Client: This site on a Streptomyces DUF4232 domain-containing protein mixes acidic, basic and greasy side chains across strands and loops. How can a nanobody cover the greasy patches without stranding the charges?

The target sequence is: MKAHGTTTRTARKSWKTYSLGAAAIADNDLPIDTSGWRQDSGQHLLITATNFTDKACTLYHYPYVRFGTDIGDAVAPTESKPRAAATIGPKEKAYAGVFVFRAGQQTRTVTSFSLGYQDRAPDSNREVAPLDIRLSAEVGTLTVGPNPRVTYWNTDLRVVEDFLFRSSGNG

The starting nanobody is: QVQLQESGGGLVQAGGSLRLSCAASGNIFSNAPVGWYRQAPGKEREFVAAIIGLDRPIYADSVKGRFTISRDNAKNTVYLQMNSLKPEDTAVYYCASGSLDYWGQGTQVTVSS

The predicted pose of the binder on its target:
Amino acid sequence: MKAHGTTTRTARKSWKTYSLGAAAIADNDLPIDTSGWRQDSGQHLLITATNFTDKACTLYHYPYVRFGTDIGDAVAPTESKPRAAATIGPKEKAYAGVFVFRAGQQTRTVTSFSLGYQDRAPDSNREVAPLDIRLSAEVGTLTVGPNPRVTYWNTDLRVVEDFLFRSSGNG
Amino acid sequence: QVQLQESGGGLVQAGGSLRLSCAASGNIFSNAPVGWYRQAPGKEREFVAAIIGLDRPIYADSVKGRFTISRDNAKNTVYLQMNSLKPEDTAVYYCASGSLDYWGQGTQVTVSS
């Protein structure tokens, strides 16, 4: 993404430079909030990205979500992939849902996680330093198993919720 | 409920400095992104600066190098240090949560030439 129209010349002239939203938040580094659900036993986390900029930006694929070096990166089921990448205008939001543990798994408690953004190419930007996200005060702490899952970015919260609660590993 | 209150605005000559403060009720700033927006008369509200994640500041191009955002978790307060002020920085400055669901009332900054 080119947030502010800056021609970025990385050492490799990388493929991460041409999306809309080349404003001051050029790398899709957006404010991230987290929340949970009242009826949820802490198995699900909602990640909300808000477009602070004055330009549209696109959130490609799914976020890289990592809770620790001893926990595998969250895996994104292809069933959660939307027909088109999540493009959000100014002040609009996009969502990704996380399924954090299954009953019977070995778990650990965390208060933060790392979030990375992809560019247009799938699996891009793994080498880029992630954003460190502290869990919201509403969520506080999170119990996480060894193989969490994350949805693709989606502008429709209902779709994310439907996927999470239909596709939870509880069953 | 989250409540945000700005202070520190005022009249200053071009080239001068001001520090804005945003105090929050609750423990919002230790766990959440927070930012500053501004609105000049007859214009749309525009992004100025934010702290995202734990400690990553981001800035609009028009203020980079002149403005610094910081946070004091013990006081549950976010600051915007504004240096080398220009008349075009004249605006009402708003503090906002990362979700943009909560906004302060605004504090006026006026930079005279």

Consultant: All the structures and binding effects here are computed, not measured. With each chain numbered sequentially, the binder's Tyr37, Phe47, Ala50 and Leu100 gather around the target's Phe52. Nearby, binder Arg56 forms a salt bridge with target Asp29, and binder Asp101 with target Lys93. Each step is compared with the working design, the best so far.

Client: Is the A32G, S99A variant predicted to bind more strongly?

Consultant: No, it is predicted to bind more weakly. Ala32 in CDR1 has no stable target contact, while Ser99 in CDR3 makes backbone hydrogen bonds to the target's Asp33 and Lys93. Alanine could keep those bonds in principle, but the variant has no reliable pose, so the cause is unclear.

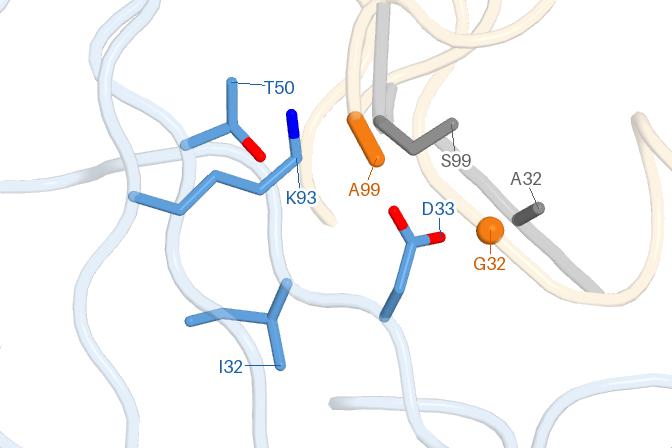
S99A and A32G, laid onto the earlier pose by target Asp33 and Lys93, with old side chains gray, new ones orange and target residues blue. The close-ups each come from a single predicted structure, whose polar contacts are dashed; the discussion ignores those that don't recur across predictions.

Client: With S99Q and L100W, is it expected to bind less well than the working design?

Consultant: Yes, far less well. Leu100 in CDR3 lies against the target's Thr50, Phe52 and Lys91. Both replacements are larger and may crowd this spot, though the prediction settles on no placement.

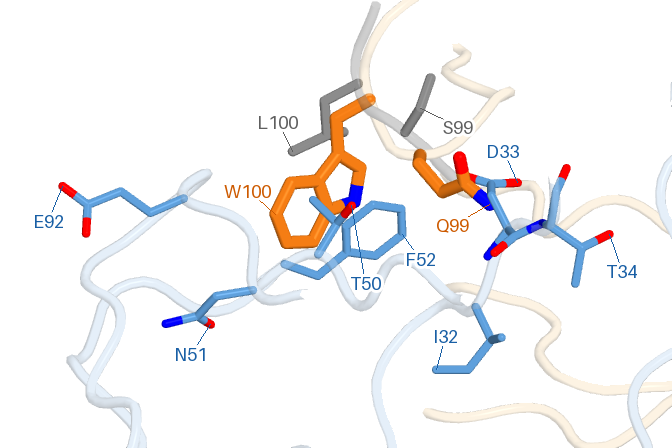
S99Q and L100W, laid onto the earlier pose near target Asp33, Thr50 and Phe52.

Client: Is predicted binding enhanced by R56H with G98V?

Consultant: No, greatly diminished, and the pose becomes uncertain. Histidine is shorter than arginine and mostly neutral, a poor substitute in CDR2's salt bridge to target Asp29. Valine adds bulk where CDR3's Gly98 just grazes the target's Pro31, Asp33, Thr50 and Phe52. Either could be responsible.

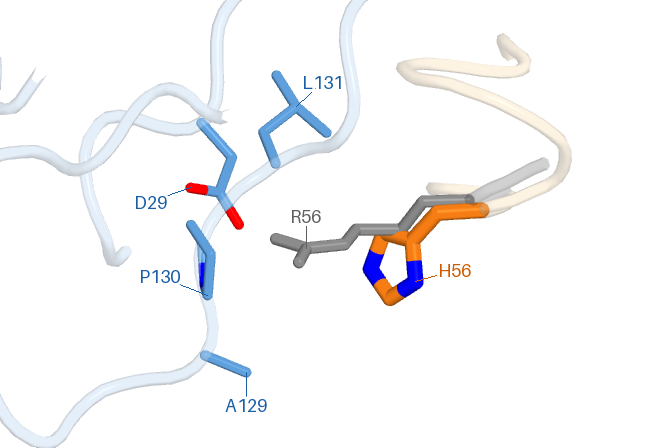
R56H, laid onto the earlier pose near target Asp29.

Client: Do L54R and L100M strengthen predicted binding?

Consultant: No, it is modelled as much weaker, with no dependable pose. Leu54 in CDR2 has no lasting target contact to lose. Methionine keeps position 100 hydrophobic, but may fit target Thr50, Phe52 and Lys91 less snugly than branched leucine.

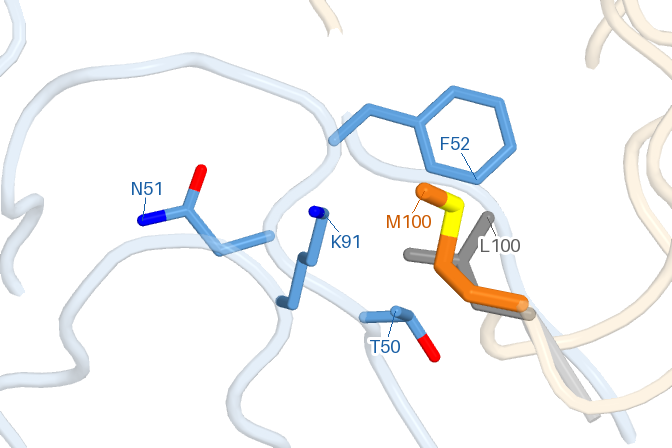
L100M, laid onto the earlier pose by target Thr50, Phe52 and Lys91.

Client: Does G53Y with G98V bind less well in the prediction?

Consultant: Yes, by a wide margin. Gly53 in CDR2 makes no consistent contact, and Gly98 only light ones. Glycine allows tight turns and close approach, which these larger residues may prevent, but there is no trustworthy pose to check.

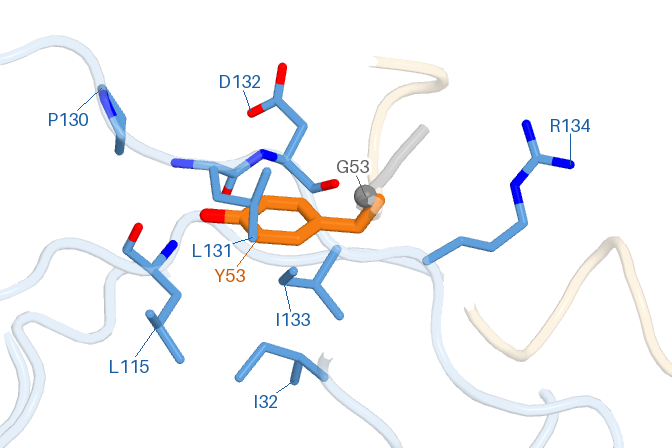
G53Y, laid onto the earlier pose near target Leu131, Asp132 and Ile133.

Client: Do G98W and S99Y enhance modelled binding?

Consultant: No, it is sharply diminished, and no clear complex emerges. Two large rings arrive where CDR3's backbone runs close enough to bond with target Asp33 and Lys93. Plausibly there is no room for them.

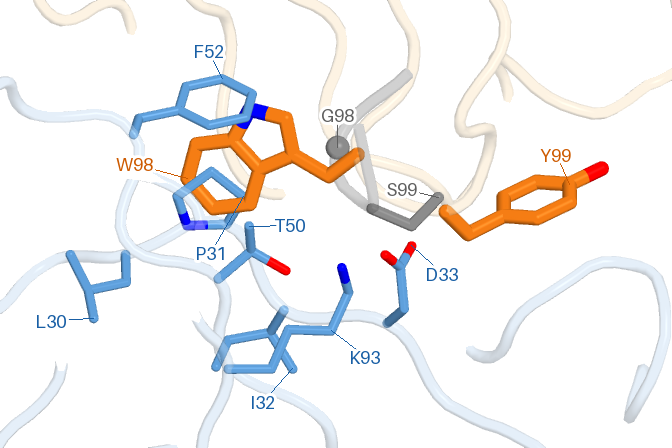
G98W and S99Y, laid onto the earlier pose near target Pro31, Asp33 and Lys93.

Client: Is the I52D, G98S variant expected to bind more strongly?

Consultant: No, more weakly, and its position is unresolved. The binder's Ile52, in CDR2, rests on target Asp29 and Pro31. Aspartate would trade that hydrophobic cover for a negative charge beside another, although the serine at 98 may also contribute.

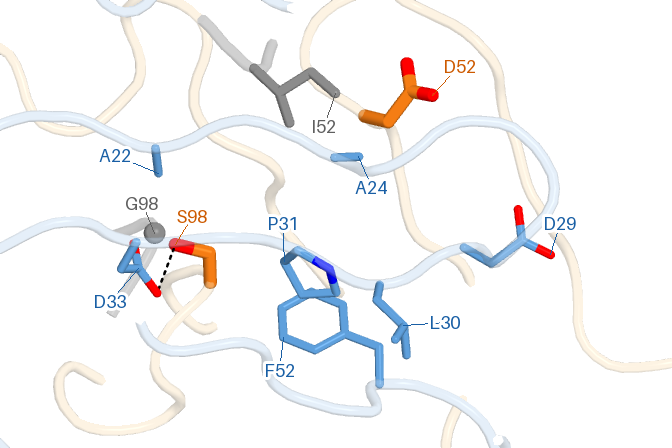
I52D and G98S, with target Asp29, Pro31 and Phe52.

Client: Are N31D and R56Q predicted to leave it binding less well?

Consultant: Yes, less well, again without a convincing pose. Asn31 in CDR1 holds no steady contact, whereas neutral glutamine cannot replace Arg56's charge pairing with target Asp29. That is the likelier explanation, though it isn't isolated.

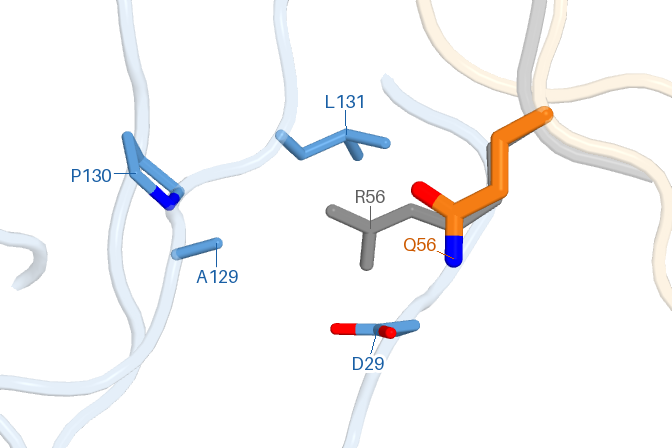
R56Q, laid onto the earlier pose near target Asp29.

Client: Is modelled binding enhanced by I52F with D55N?

Consultant: Yes, enhanced, and both mutations enter the working design. The pose shifts, and the binder's new Phe52 meets target Asp29 and Pro31, as isoleucine did. A flat aromatic face may suit the proline ring better. CDR2 position 55 has no stable contact before or after, but shedding its negative charge might also help.

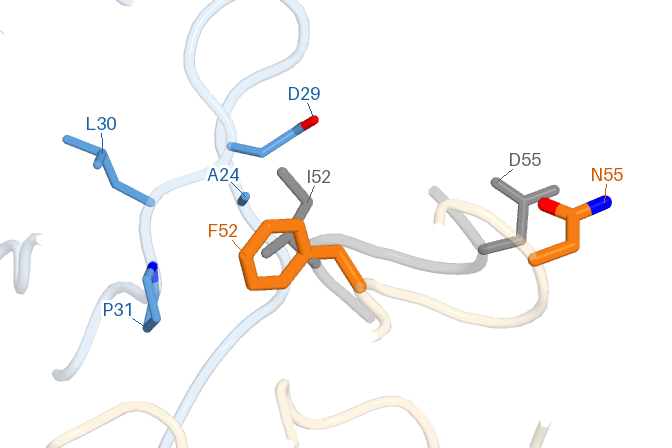
I52F and D55N, with the old binder laid onto the new pose by target Asp29 and Pro31.

Client: Is the D101Y, Y102K variant predicted to bind more strongly?

Consultant: No, far more weakly. By now CDR3's Asp101 only brushes target Lys93, and Tyr102 has no persistent contact. The pair makes the loop more positive near that lysine, but with no credible pose, these slim contacts don't explain so large a loss.

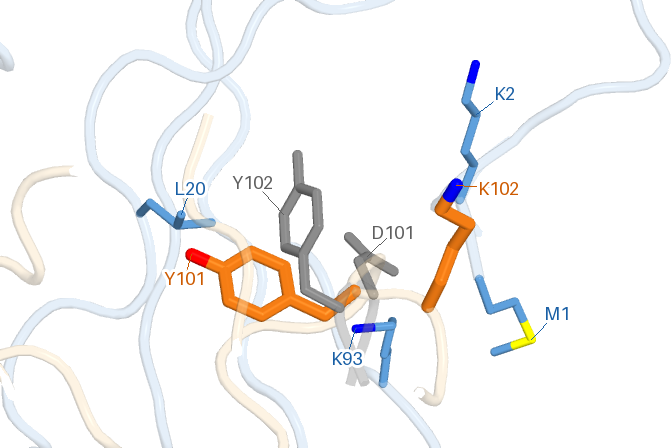
D101Y and Y102K, laid onto the earlier pose near target Leu20 and Lys93.

Client: Would F29H with F52I be expected to bind less well than the working design?

Consultant: Yes, less well. Phe29 in CDR1 lies on the target's Ser19, Leu20 and Ser136. Histidine keeps only Ser136 of these, adding a hydrogen bond to the backbone of target Arg134. Isoleucine at binder position 52 keeps Pro31 but loses Asp29. As the pose shifts, binder Phe47 swaps packing on target Asp54 for a backbone hydrogen bond, and binder Glu46 nears that same acid. The new bonds apparently don't offset the lost packing and the repulsion.

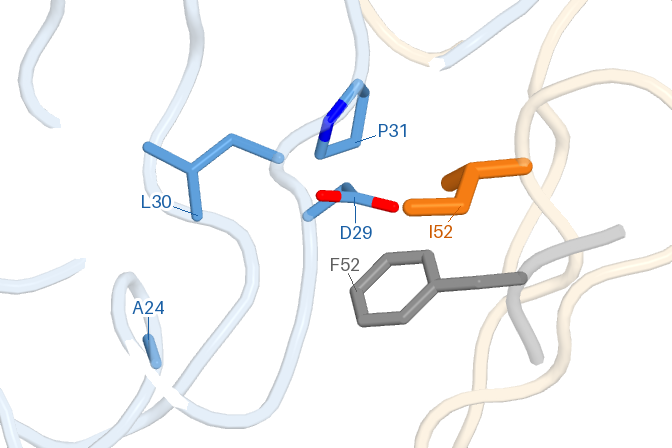
F52I, with target Asp29 and Pro31.

Client: Do V34L and S99G enhance predicted binding?

Consultant: Yes, they do, and both are carried forward. Leu34 in CDR1 just skims target Phe52, as valine did, and Gly99 retains the backbone hydrogen bond to target Lys93. Binder Asp101 even comes near the like-charged target Asp33. The contacts don't explain the gain; perhaps glycine lets CDR3 settle more easily.

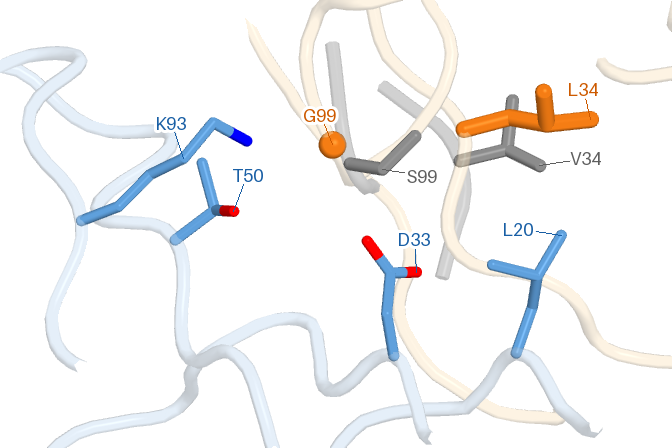
V34L and S99G, with target Asp33, Thr50 and Lys93.

Client: On this working design, are F29H and F52I predicted to strengthen binding?

Consultant: No, computed binding is far weaker. His29 keeps target Leu20 and trades Ser136 for Arg134. The binder's Phe52 now reaches the target's Asp29, Pro31 and Phe52, whereas isoleucine barely meets Asp29. That suggests the ring matters, though the two mutations remain entangled.

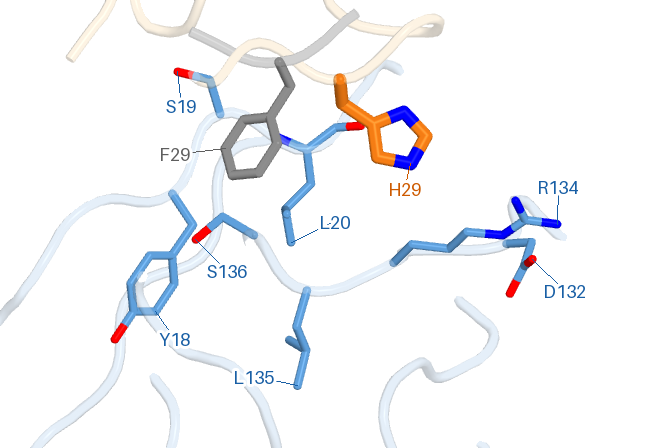
F29H, with target Leu20, Arg134 and Ser136.

Client: Is the A96N, G98L variant modelled as binding less well?

Consultant: Yes, much less well, with no well-defined pose. Ala96 in CDR3 sits against target Phe52, and Gly98 lightly touches that ring, Pro31 and Thr50. A polar amide and a bulky leucine probably fit this close hydrophobic space poorly.

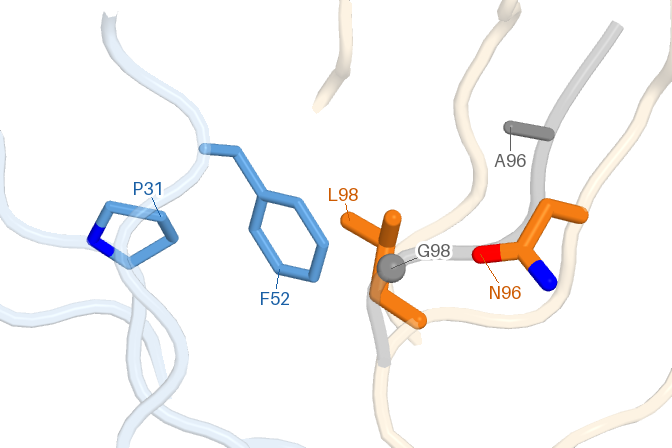
A96N and G98L, with target Pro31 and Phe52.

Client: Is predicted binding enhanced by F52G with G98D?

Consultant: No, heavily diminished, and the binder cannot be placed reliably. Glycine removes the ring covering target Asp29, Pro31 and Phe52, while aspartate would put a charge beside the same patch. Both changes could contribute to the predicted loss.

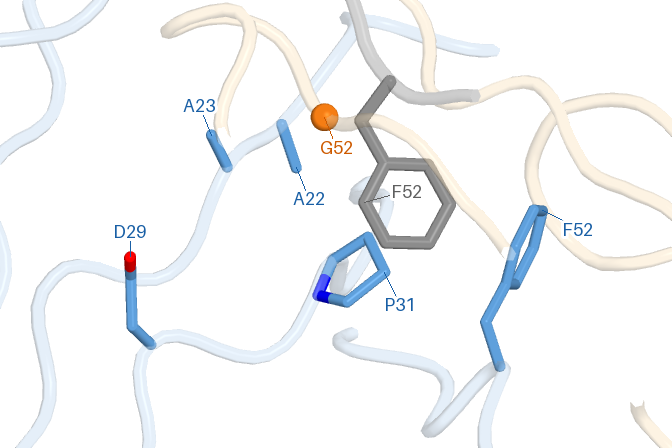
F52G, with target Asp29, Pro31 and Phe52.

Client: Which design comes out best overall?

Consultant: The one carrying V34L, I52F, D55N and S99G. It is predicted to bind far better than the start, with moderate confidence in the interface.

Its sequence is: QVQLQESGGGLVQAGGSLRLSCAASGNIFSNAPLGWYRQAPGKEREFVAAIFGLNRPIYADSVKGRFTISRDNAKNTVYLQMNSLKPEDTAVYYCASGGLDYWGQGTQVTVSS

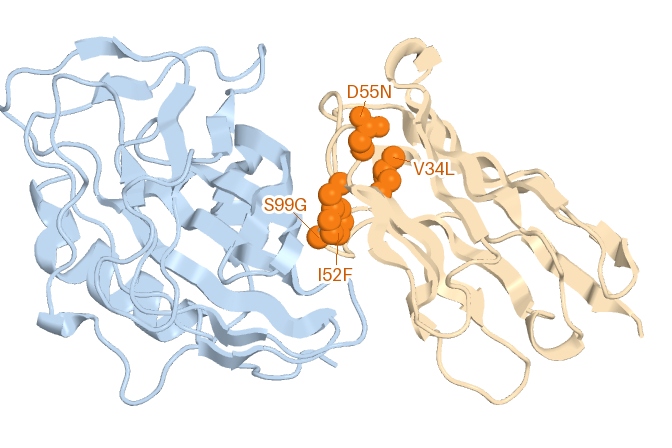
The whole final complex, with the target pale blue, the binder pale orange and the changed side chains as orange spheres.

Client: So what does this target want from a binder?

Consultant: The predictions favor a hydrophobic enclosure for the target's Phe52, built from binder Tyr37, Phe47, Ala50, Phe52, Ala96 and Leu100, with Tyr37 also hydrogen-bonding to its backbone. They favor aromatic rings at binder position 52, over target Pro31, and at 29, against target Leu20. Around the edge, binder Arg56 pairs with target Asp29, and binder Asp61 with target Lys55.

In CDR3 they favor glycine at 98 and 99, leaving the backbone close to target Lys93. Every variant replacing Gly98 fares worse, even with serine. Avoid bulk there, polar groups in the hydrophobic enclosure, and loss of Arg56's charge. Because the mutations all come in pairs, each single-position preference remains an inference.